Target, cytidine deaminase: MKKTDKQLFRMAVKASENAYAPFSDFHVGAALLAKDGKVYTGVNVENSSYGATICAERTAMVKAISEGCREFEAIAIAGNGGTSWPCGICRQFMYEFCPDIRVISGENEDELKSYTLKELLPEGFKL

Starting design, a 77-residue minibinder: GIINVMRRLAEQIKREYPMGSTMTVMPIRVLEKIANKKEKEGTDELTKKERALIIDMLENSEFKGFELAREVIRRLQ

A model of the two together, with the target as the first chain:
């Protein structure tokens, strides 16, 4: 039986404990659910050079792809700053592989919201 | 002063990007963290490392075109 949205969110929270965020203290984790049921976690990794910073969503997805997984269902994003949504880079990155991926975030596991990546795109769509 | 401009920039980013992401929340927190530190120290003088971090961050951000971001960069250069 596949992980629920709450379970994915909990995994993202746990993963966020390993975030590297010395500049902002904004710790984010991601839990990426593949269609075969496997979950890949990721965390944000800040860099002194801002452009080298990588978001939790991208770390999770590149891990999955590097292990040969290309088919995804959902990704939960959680951390110590409340609800967090993918930045523009991460939206395009995930769109390349799974335009219909469900993105899950919330203040806590009891206040989760879910949108497809298409719903989060800025062109002509309002959240 | 520069600390005020930094705080106003952080507030503008919050208003323009209310549904935060790593790439918007990190700059907000960096600006606020340094501003808070300088207020505790009773100075508006940033270190070389603090200036370099902020300049690089803003120049490579989605808000490099904000007038407040350009002013922070100009004042710190």
């Amino acid at each position: 039986m596949k992980k629920t949205d709450k379970q994915l969110f909990r995994m993202a929270v746990k993963a966020s404990e390993n975030a590297y965020a010395p500049f902002s203290d904004f710790h984010v984790g991601a839990a990426l659910l593949a269609k075969d049921g496997k979950v890949y976690t990721g965390v944000n990794v800040e860099n002194s050079s801002y452009g080298a910073t990588i978001c939790a969503e991208r770390t999770a997805m590149v891990k999955a792809i590097s292990e040969g997984c290309r088919e995804f269902e959902a990704i939960a994003i959680a951390g110590n700053g409340g609800t967090s949504w993918p930045c523009g880079i991460c939206r395009q990155f995930m769109y390349e592989f799974c335009p219909d991926i469900r993105v899950i975030s919330g203040e806590n596991e009891d206040e989760l919201k879910s949108y497809t990546l298409k719903e989060l795109l800025p062109e002509g769509f309002k959240l | 002063g520069i600390i005020n401009v930094m705080r106003r920039l952080a507030e503008q980013i919050k208003r323009e990007y209310p549904m935060g992401s790593t790439m918007t929340v990190m700059p907000i927190r960096v600006l606020e963290k340094i501003a808070n530190k300088k207020e505790k120290e009773g100075t508006d003088e940033l270190t070389k490392k603090e200036r370099a971090l902020i300049i690089d961050m803003l120049e490579n951000s989605e808000f490099k075109g904000f007038e407040l971001a350009r002013e922070v960069i100009r004042r710190l250069q």

The site on the target is mostly loop, including the stretches Pro22 to Phe26, Asn44 to Ser49 and Thr83 to Cys87, together with the helical Tyr50. All structures and outcomes here are computed, not measured by experiment. Each variant is made from, and compared with, the best binder so far, called the template.

## Variant 1: position 56

Problem. Binder Asp56, in helix 3, hydrogen-bonds to the backbone of target Tyr50. Is D56E predicted to bind more tightly or more loosely?

Solution. More loosely, by prediction. Glu56 keeps that bond and also touches and hydrogen-bonds to target Ser49. The longer side chain may cost more to hold still than these contacts repay.

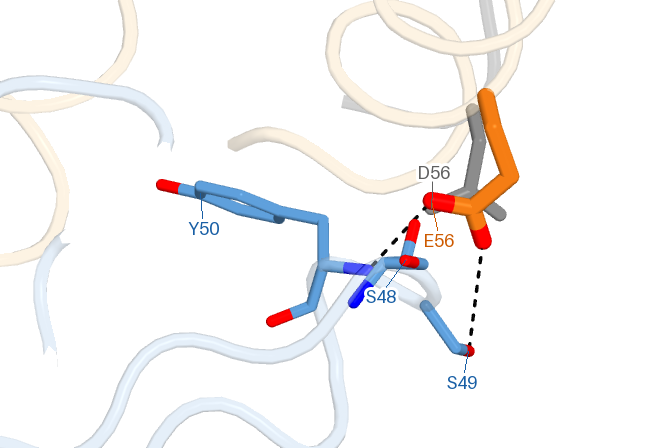
D56E beside target Ser48, Ser49 and Tyr50, with the old side chain gray, the new one orange and target residues blue. Each close-up shows one of several predicted models, with close polar atoms joined by dashes; only those that persist from model to model count as bonds in the text.

## Variant 2: positions 19 and 61

Problem. In the binder's loops, Met19 rests on target Trp85 and Ser61 grazes target Tyr50. True or false: M19I with S61Y would boost affinity.

Solution. False; predicted affinity falls. Ile19 still meets Trp85, but Tyr61 finds no steady partner. Binder Arg29 and Lys33 lose hydrogen bonds to the target backbone, perhaps outweighing added packing on target Tyr50 and Thr53. Neither mutation can be blamed individually.

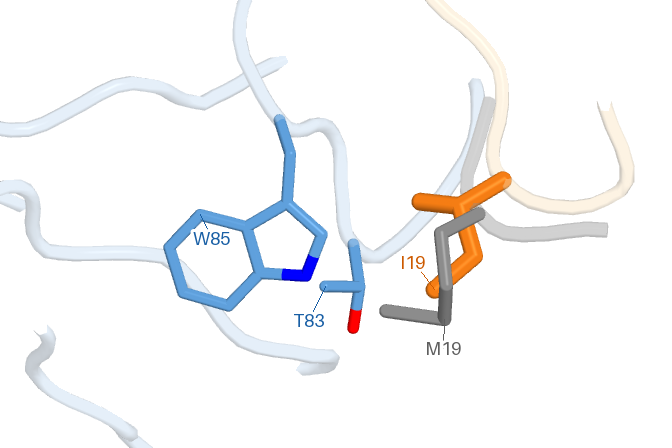
M19I beside target Thr83 and Trp85.

## Variant 3: positions 26 and 57

Problem. Binder Met26, in helix 2, lies against target Phe23, Ser24, Glu46 and Tyr50; binder Met57, in helix 3, also meets Tyr50. Do M26N and M57W together favour or disfavour complex formation?

Solution. It is predicted to be strongly disfavoured. Asn26 hydrogen-bonds to Glu46 but leaves both aromatic rings. Trp57 reaches Phe23, Glu46, Tyr50 and the backbone of target Asn47 and Ser48. Lost hydrophobic packing, crowding by tryptophan, or both could be responsible.

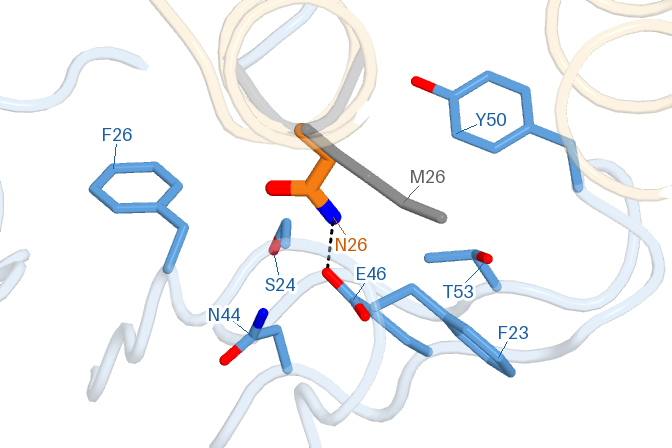
M26N among target Phe23, Ser24, Glu46 and Tyr50.

## Variant 4: position 20

Problem. Binder Gly20, in the loop before helix 2, makes a backbone-to-backbone hydrogen bond with target Trp85. With G20L, should we expect the binder to improve?

Solution. Yes, improvement is expected, and G20L enters the template. Leu20 keeps the Trp85 bond, and its backbone also bonds to target Ser84. Binder Thr22 trades target Cys55 for a hydrogen bond with Asn44, and binder Met23 gains target Thr53, though binder Met26 and Arg29 give up some contact. Replacing flexible glycine may settle the loop in a shape that suits the target.

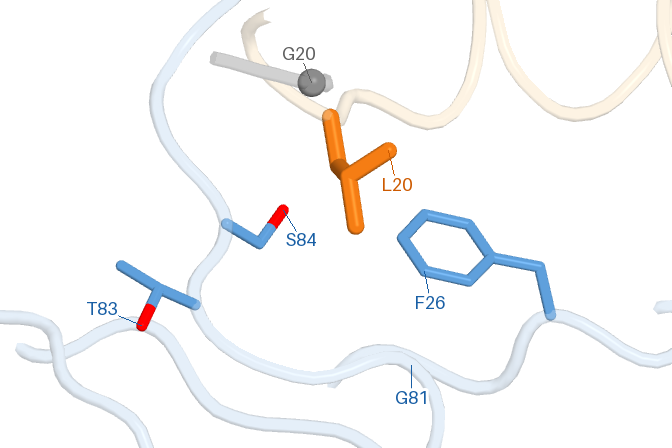
G20L near target Phe26, Gly81, Thr83 and Ser84.

## Variant 5: position 30

Problem. Binder Val30, in helix 2, leans on target Phe23. Would you expect V30I to destabilise the complex?

Solution. Yes, the modelled complex is less stable. Ile30 touches the same ring and nothing new, so the contacts do not explain the decline.

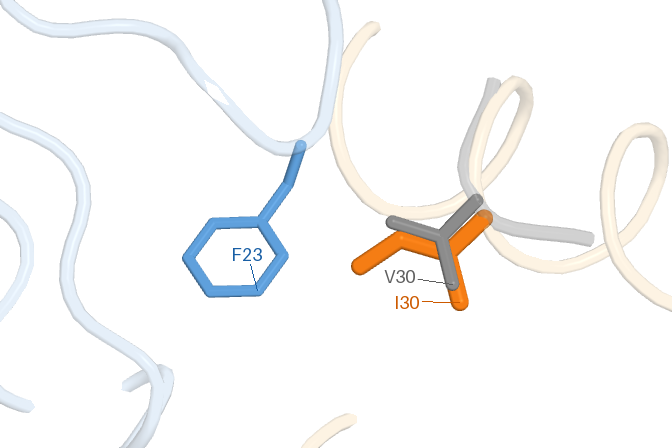
V30I beside target Phe23.

## Variant 6: position 56

Problem. Binder Asp56 still bonds to the backbone of target Tyr50. Is D56S expected to enhance or reduce affinity?

Solution. It is expected to reduce it. Ser56 keeps the bond, and binder Met26 regains target Ser24. A short, neutral hydroxyl may make a weaker bond than a carboxylate. Since glutamate also fares worse, both length and charge probably matter.

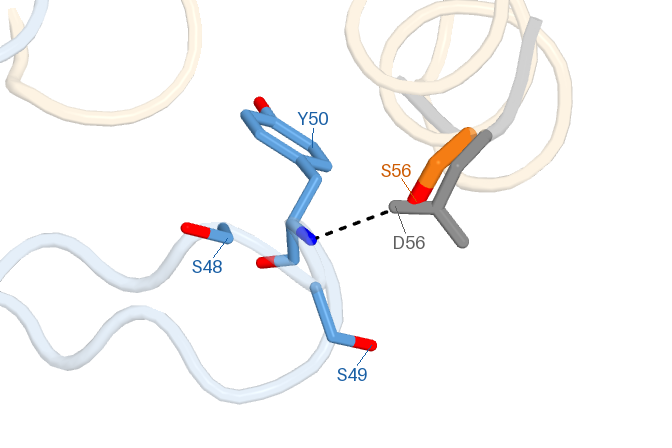
D56S beside target Ser48, Ser49 and Tyr50.

## Variant 7: position 63

Problem. Binder Phe63, in the loop after helix 3, has no steady target contact. Does F63V tighten or loosen binding?

Solution. Predicted binding is looser. Val63 is also out of contact, and binder Thr22 regains target Cys55. The interface offers no clear explanation; the ring may support the binder's own fold.

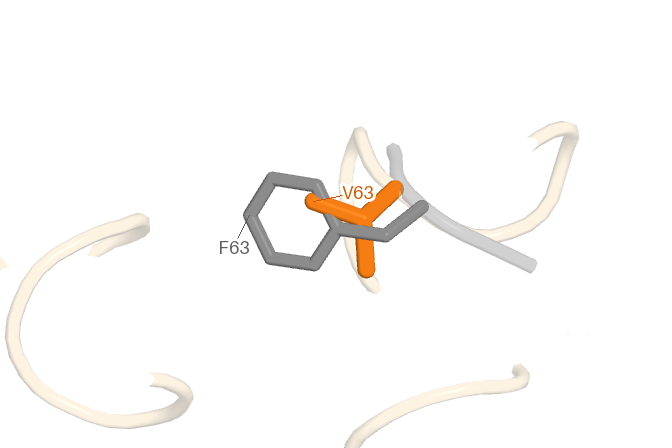
F63V, with no target residue close enough to be drawn.

## Variant 8: position 21

Problem. Binder Ser21, immediately before helix 2, sits against target Cys87. True or false: S21I would raise affinity.

Solution. False; predicted affinity drops sharply. Ile21 still meets Cys87, while binder Leu20 now touches target Gly81 and Gly82. Serine can cap the start of a helix by hydrogen bonding. Branched, nonpolar isoleucine cannot, and it may also displace the loop.

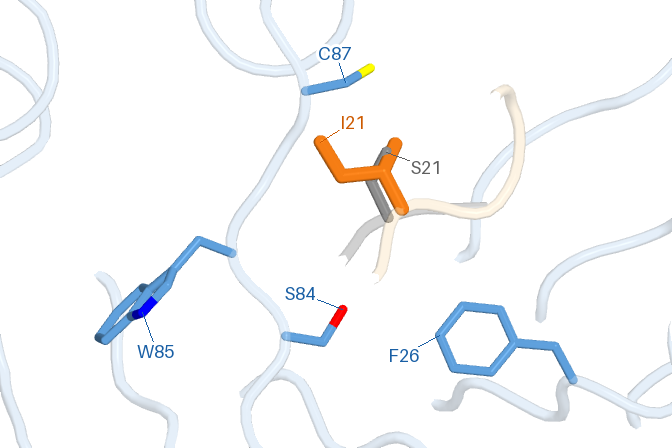
S21I among target Phe26, Ser84, Trp85 and Cys87.

## Variant 9: positions 30 and 56

Problem. Binder Val30 contacts target Phe23, and binder Asp56 the backbone of target Tyr50. Is complex formation favoured or disfavoured by V30I with D56S?

Solution. Disfavoured, in the prediction. Ser56 keeps its bond and Ile30 spreads onto target Ser24 and Tyr50. However, binder Thr22 leaves target Asn44 for Phe26 and Cys55, and binder Met23 loses its backbone bond to Tyr50. Helix 2 seems to shift, trading hydrogen bonds for packing.

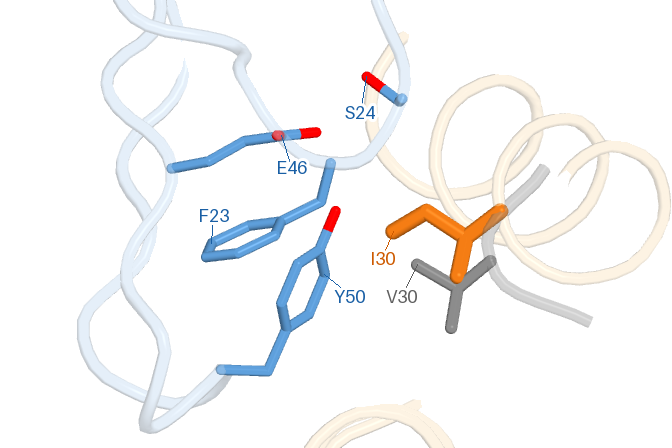
V30I near target Phe23, Ser24, Glu46 and Tyr50.

## Variant 10: positions 7 and 21

Problem. Binder Arg7, in helix 1, has no steady target contact, while binder Ser21 touches target Cys87. Should we expect R7Y with S21N to improve the binder?

Solution. Yes, improvement is predicted, and both mutations join G20L in the template. Tyr7 stays off the target and Asn21 remains on Cys87, so the contacts do not explain the gain. Asparagine is a good helix cap and may suit this spot, but the credit belongs to the pair.

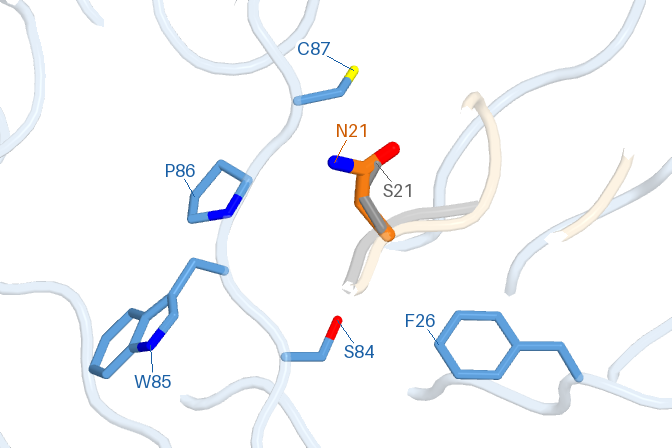
S21N among target Phe26, Ser84, Trp85, Pro86 and Cys87.

## Variant 11: positions 30 and 56

Problem. In the new template, binder Val30 still meets target Phe23, and binder Asp56 the backbone of target Tyr50. Would V30I with D56S destabilise this complex?

Solution. Yes, the computed complex is destabilised. Ser56 holds its bond, and Ile30 again adds target Ser24 and Tyr50. Binder Leu20 and Thr22 lose their bonds to target Ser84 and Asn44, respectively, probably undoing part of the benefit of G20L.

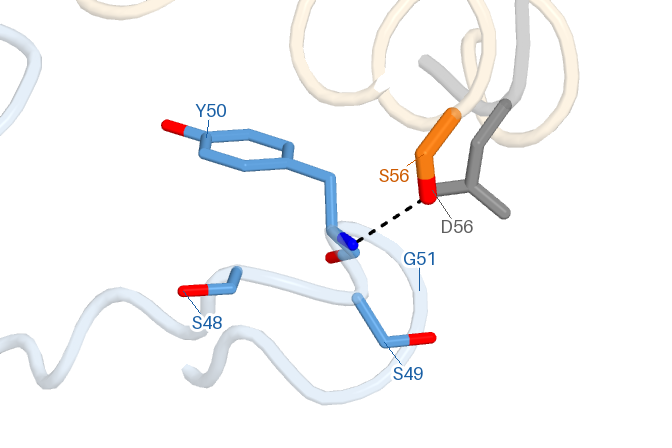
D56S beside target Ser48, Ser49, Tyr50 and Gly51.

## Variant 12: position 56

Problem. Binder Asp56 bonds to the backbone of target Tyr50. On this template, is D56S alone expected to enhance or reduce affinity?

Solution. It is expected to reduce it greatly. The bond survives with Ser56 and other contacts are unchanged. This fits a need for the carboxylate, though the contacts do not explain the size of the loss.

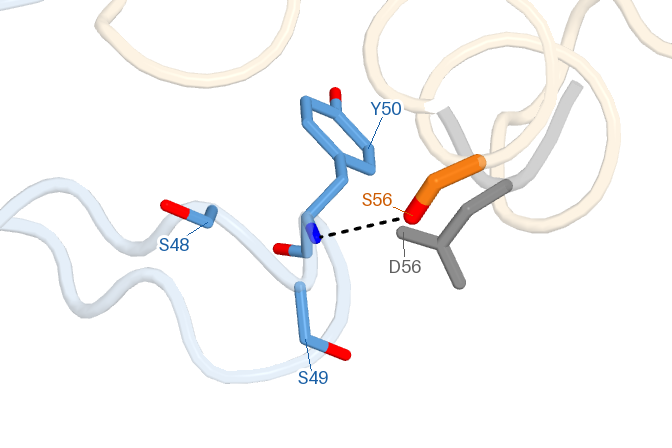
D56S near target Ser48, Ser49 and Tyr50.

## Variant 13: position 26

Problem. Binder Met26 now lies against target Phe23, Glu46 and Tyr50. Does M26I bind more tightly or more loosely than the template?

Solution. More loosely, as modelled. Ile26 keeps Glu46 and Tyr50 but exchanges Phe23 for target Ser24. Binder Leu20 and Thr22 lose their bonds to target Ser84 and Asn44. Hydrophobicity alone seems insufficient: the shorter, branched side chain may fail to span both rings.

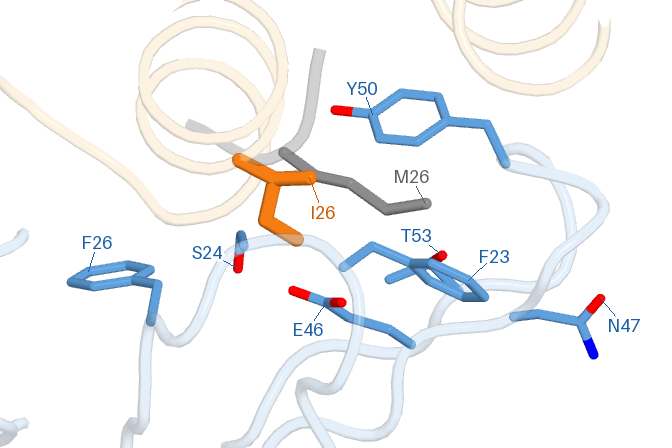
M26I among target Phe23, Ser24, Glu46 and Tyr50.

## Variant 14: position 21

Problem. Binder Asn21 rests on target Cys87. True or false: N21E would boost affinity.

Solution. False; computed affinity falls steeply. Glu21 stays on Cys87 and adds a bond to its backbone, but binder Leu20 loses target Ser84 and meets Gly82. The longer side chain probably disturbs the loop, and its charge may be costly to bury.

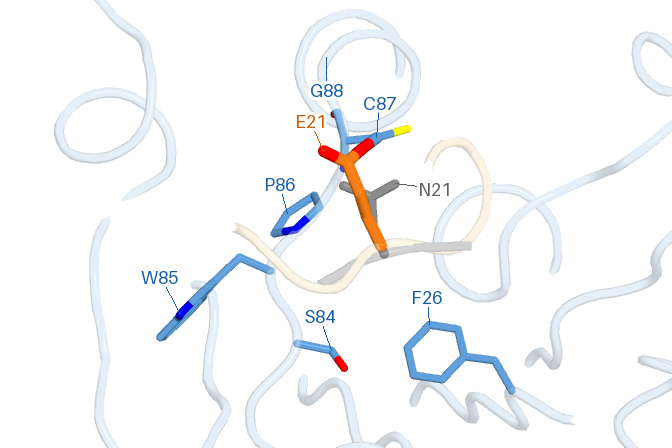
N21E near target Ser84, Trp85, Pro86 and Cys87.

## Variant 15: position 26

Problem. Binder Met26 touches target Phe23, Glu46 and Tyr50. Does M26E favour or disfavour complex formation?

Solution. The prediction strongly disfavours it. Glu26 hydrogen-bonds to target Thr53 but loses Phe23 and brings its negative charge close to Glu46. Binder Met23 also loses its contact with Thr53. Repulsion probably compounds the loss of hydrophobic packing.

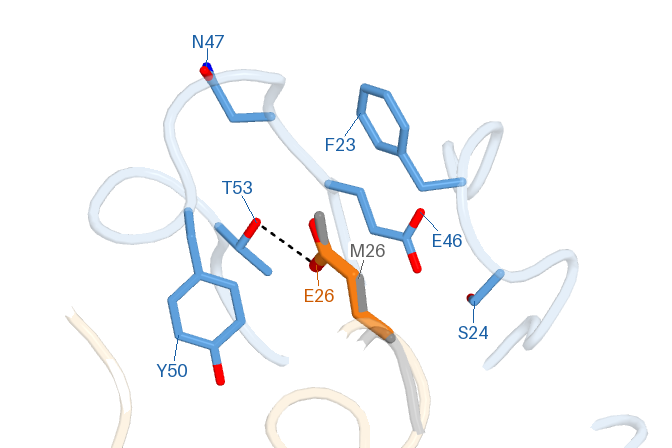
M26E among target Phe23, Glu46, Tyr50 and Thr53.

## Variant 16: position 21

Problem. Binder Asn21 contacts target Cys87. If we introduce N21Q, should we expect improvement?

Solution. No, expect a decline. Gln21 touches Cys87 and target Pro86 and bonds to the backbone of Trp85 and Pro86. Binder Leu20, however, loses its own backbone bond with Trp85 and meets target Gly81 and Gly82. Even without charge, extra length appears to unsettle the loop.

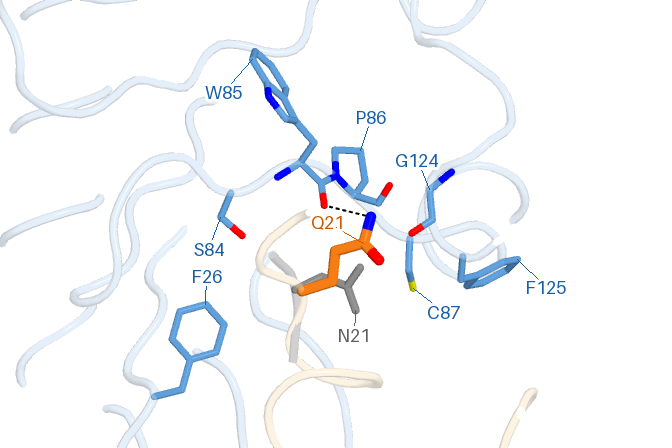
N21Q near target Ser84, Trp85, Pro86 and Cys87.

## Variant 17: positions 3 and 56

Problem. Binder Ile3, in helix 1, has no lasting target contact, and binder Asp56 bonds to the backbone of target Tyr50. Would you expect I3L with D56S to destabilise the complex?

Solution. Yes, lower stability is predicted. Leu3 stays off the target and Ser56 keeps the bond, but binder Ser61 loses contact with Tyr50. The decline is milder than with D56S alone, so I3L may offset some of it, for reasons the contacts do not reveal.

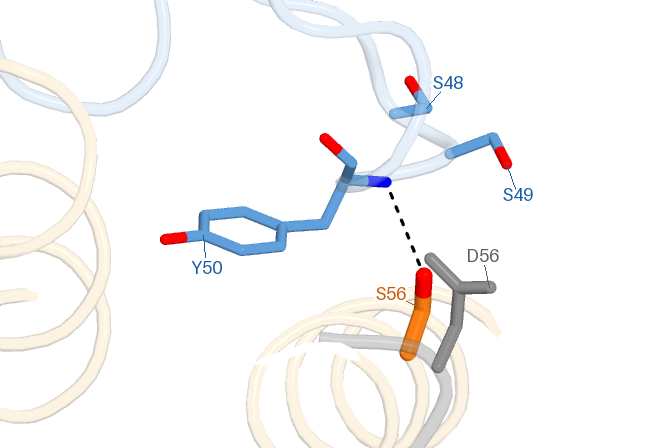
D56S next to target Ser48, Ser49 and Tyr50.

## Variant 18: positions 60 and 61

Problem. Binder Asn60, at the end of helix 3, only brushes target Tyr50, while binder Ser61 now lies against it. Is N60D with S61V expected to enhance or reduce affinity?

Solution. A reduction is expected. Val61 loses Tyr50, although binder Asp60 and Phe63 now meet it and binder Asp56 touches target Ser49. The loop may prefer a small polar residue at 61, or Asp60 may repel Asp56; this variant cannot separate the two.

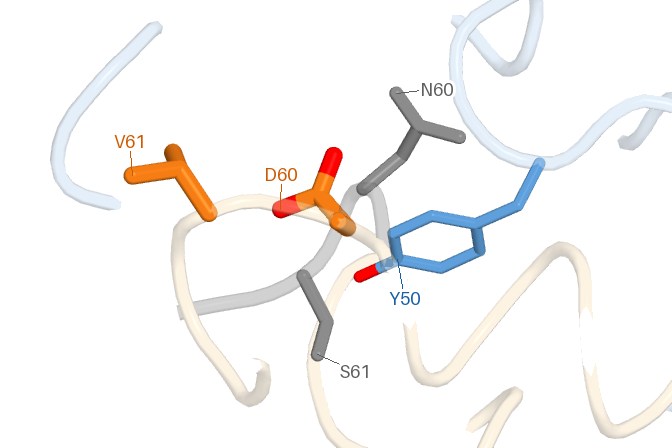
N60D and S61V beside target Tyr50.

## Variant 19: positions 21 and 26

Problem. Binder Asn21 touches target Cys87, and binder Met26 touches target Phe23, Glu46 and Tyr50. Do N21E and M26F together tighten or loosen binding?

Solution. Predicted binding is looser. The binder's Phe26 keeps methionine's partners. Glu21 again bonds to the Cys87 backbone, while binder Leu20 loses target Ser84 and meets Gly81 and Gly82. The decline is smaller than with N21E alone, suggesting that phenylalanine compensates in part, though M26F is untested by itself.

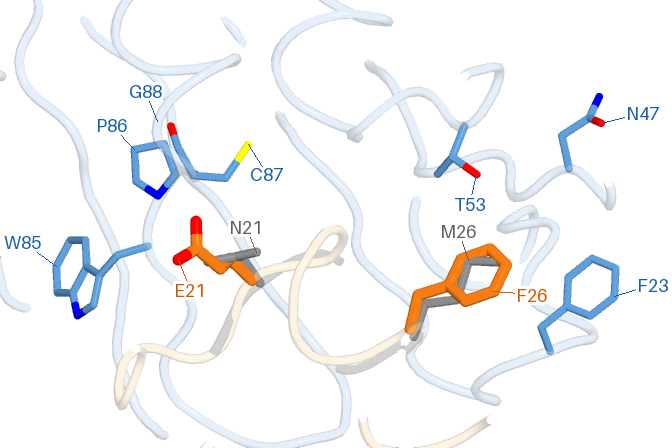
M26F and N21E near target Phe23, Thr53, Trp85 and Cys87.

## What this target wants

The best design is variant 10, carrying R7Y, G20L and S21N. It is predicted to be far better than the start, and its modelled interface is a confident one.

Final design: GIINVMYRLAEQIKREYPMLNTMTVMPIRVLEKIANKKEKEGTDELTKKERALIIDMLENSEFKGFELAREVIRRLQ

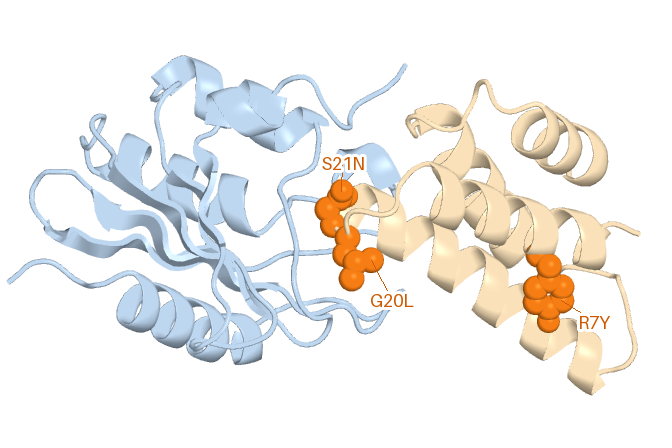
The whole final complex, with the target pale blue, the binder pale orange and the side chains that differ from the start as orange spheres.

The predictions favour a binder loop held against target Ser84 to Cys87. Binder Met19 covers Trp85, and leucine is preferred to glycine at 20, where the backbone bonds to Ser84 and Trp85. Position 21 does best with a short, neutral, polar residue: serine, or asparagine as tested alongside Tyr7.

Along helix 2, the model favours hydrophobic cover for the target's aromatic rings. Binder Met23 and Pro27 meet target Tyr50, Val25 meets target Phe26, and Val30 meets target Phe23. Position 26 seems to need a nonpolar side chain that reaches both Phe23 and Tyr50, as methionine does. Polar contacts flank this core: binder Thr22 bonds to target Asn44, Arg29 bonds to the backbone of target Ser24, and Lys33 forms a salt bridge with target Asp25.

On helix 3, the predictions favour aspartate at 56 for the bond to the Tyr50 backbone. Binder Met57 and Ser61 also enclose Tyr50, and Leu53 touches target Phe23 and Ser48. Phe63 is worth keeping despite having no steady target contact.

The predictions argue against long or branched residues at 21, isoleucine at 26 or 30, a negative charge beside target Glu46, and serine or glutamate at 56. Many variants that gain contacts are still predicted to bind less well, so an added contact should be weighed against what it displaces.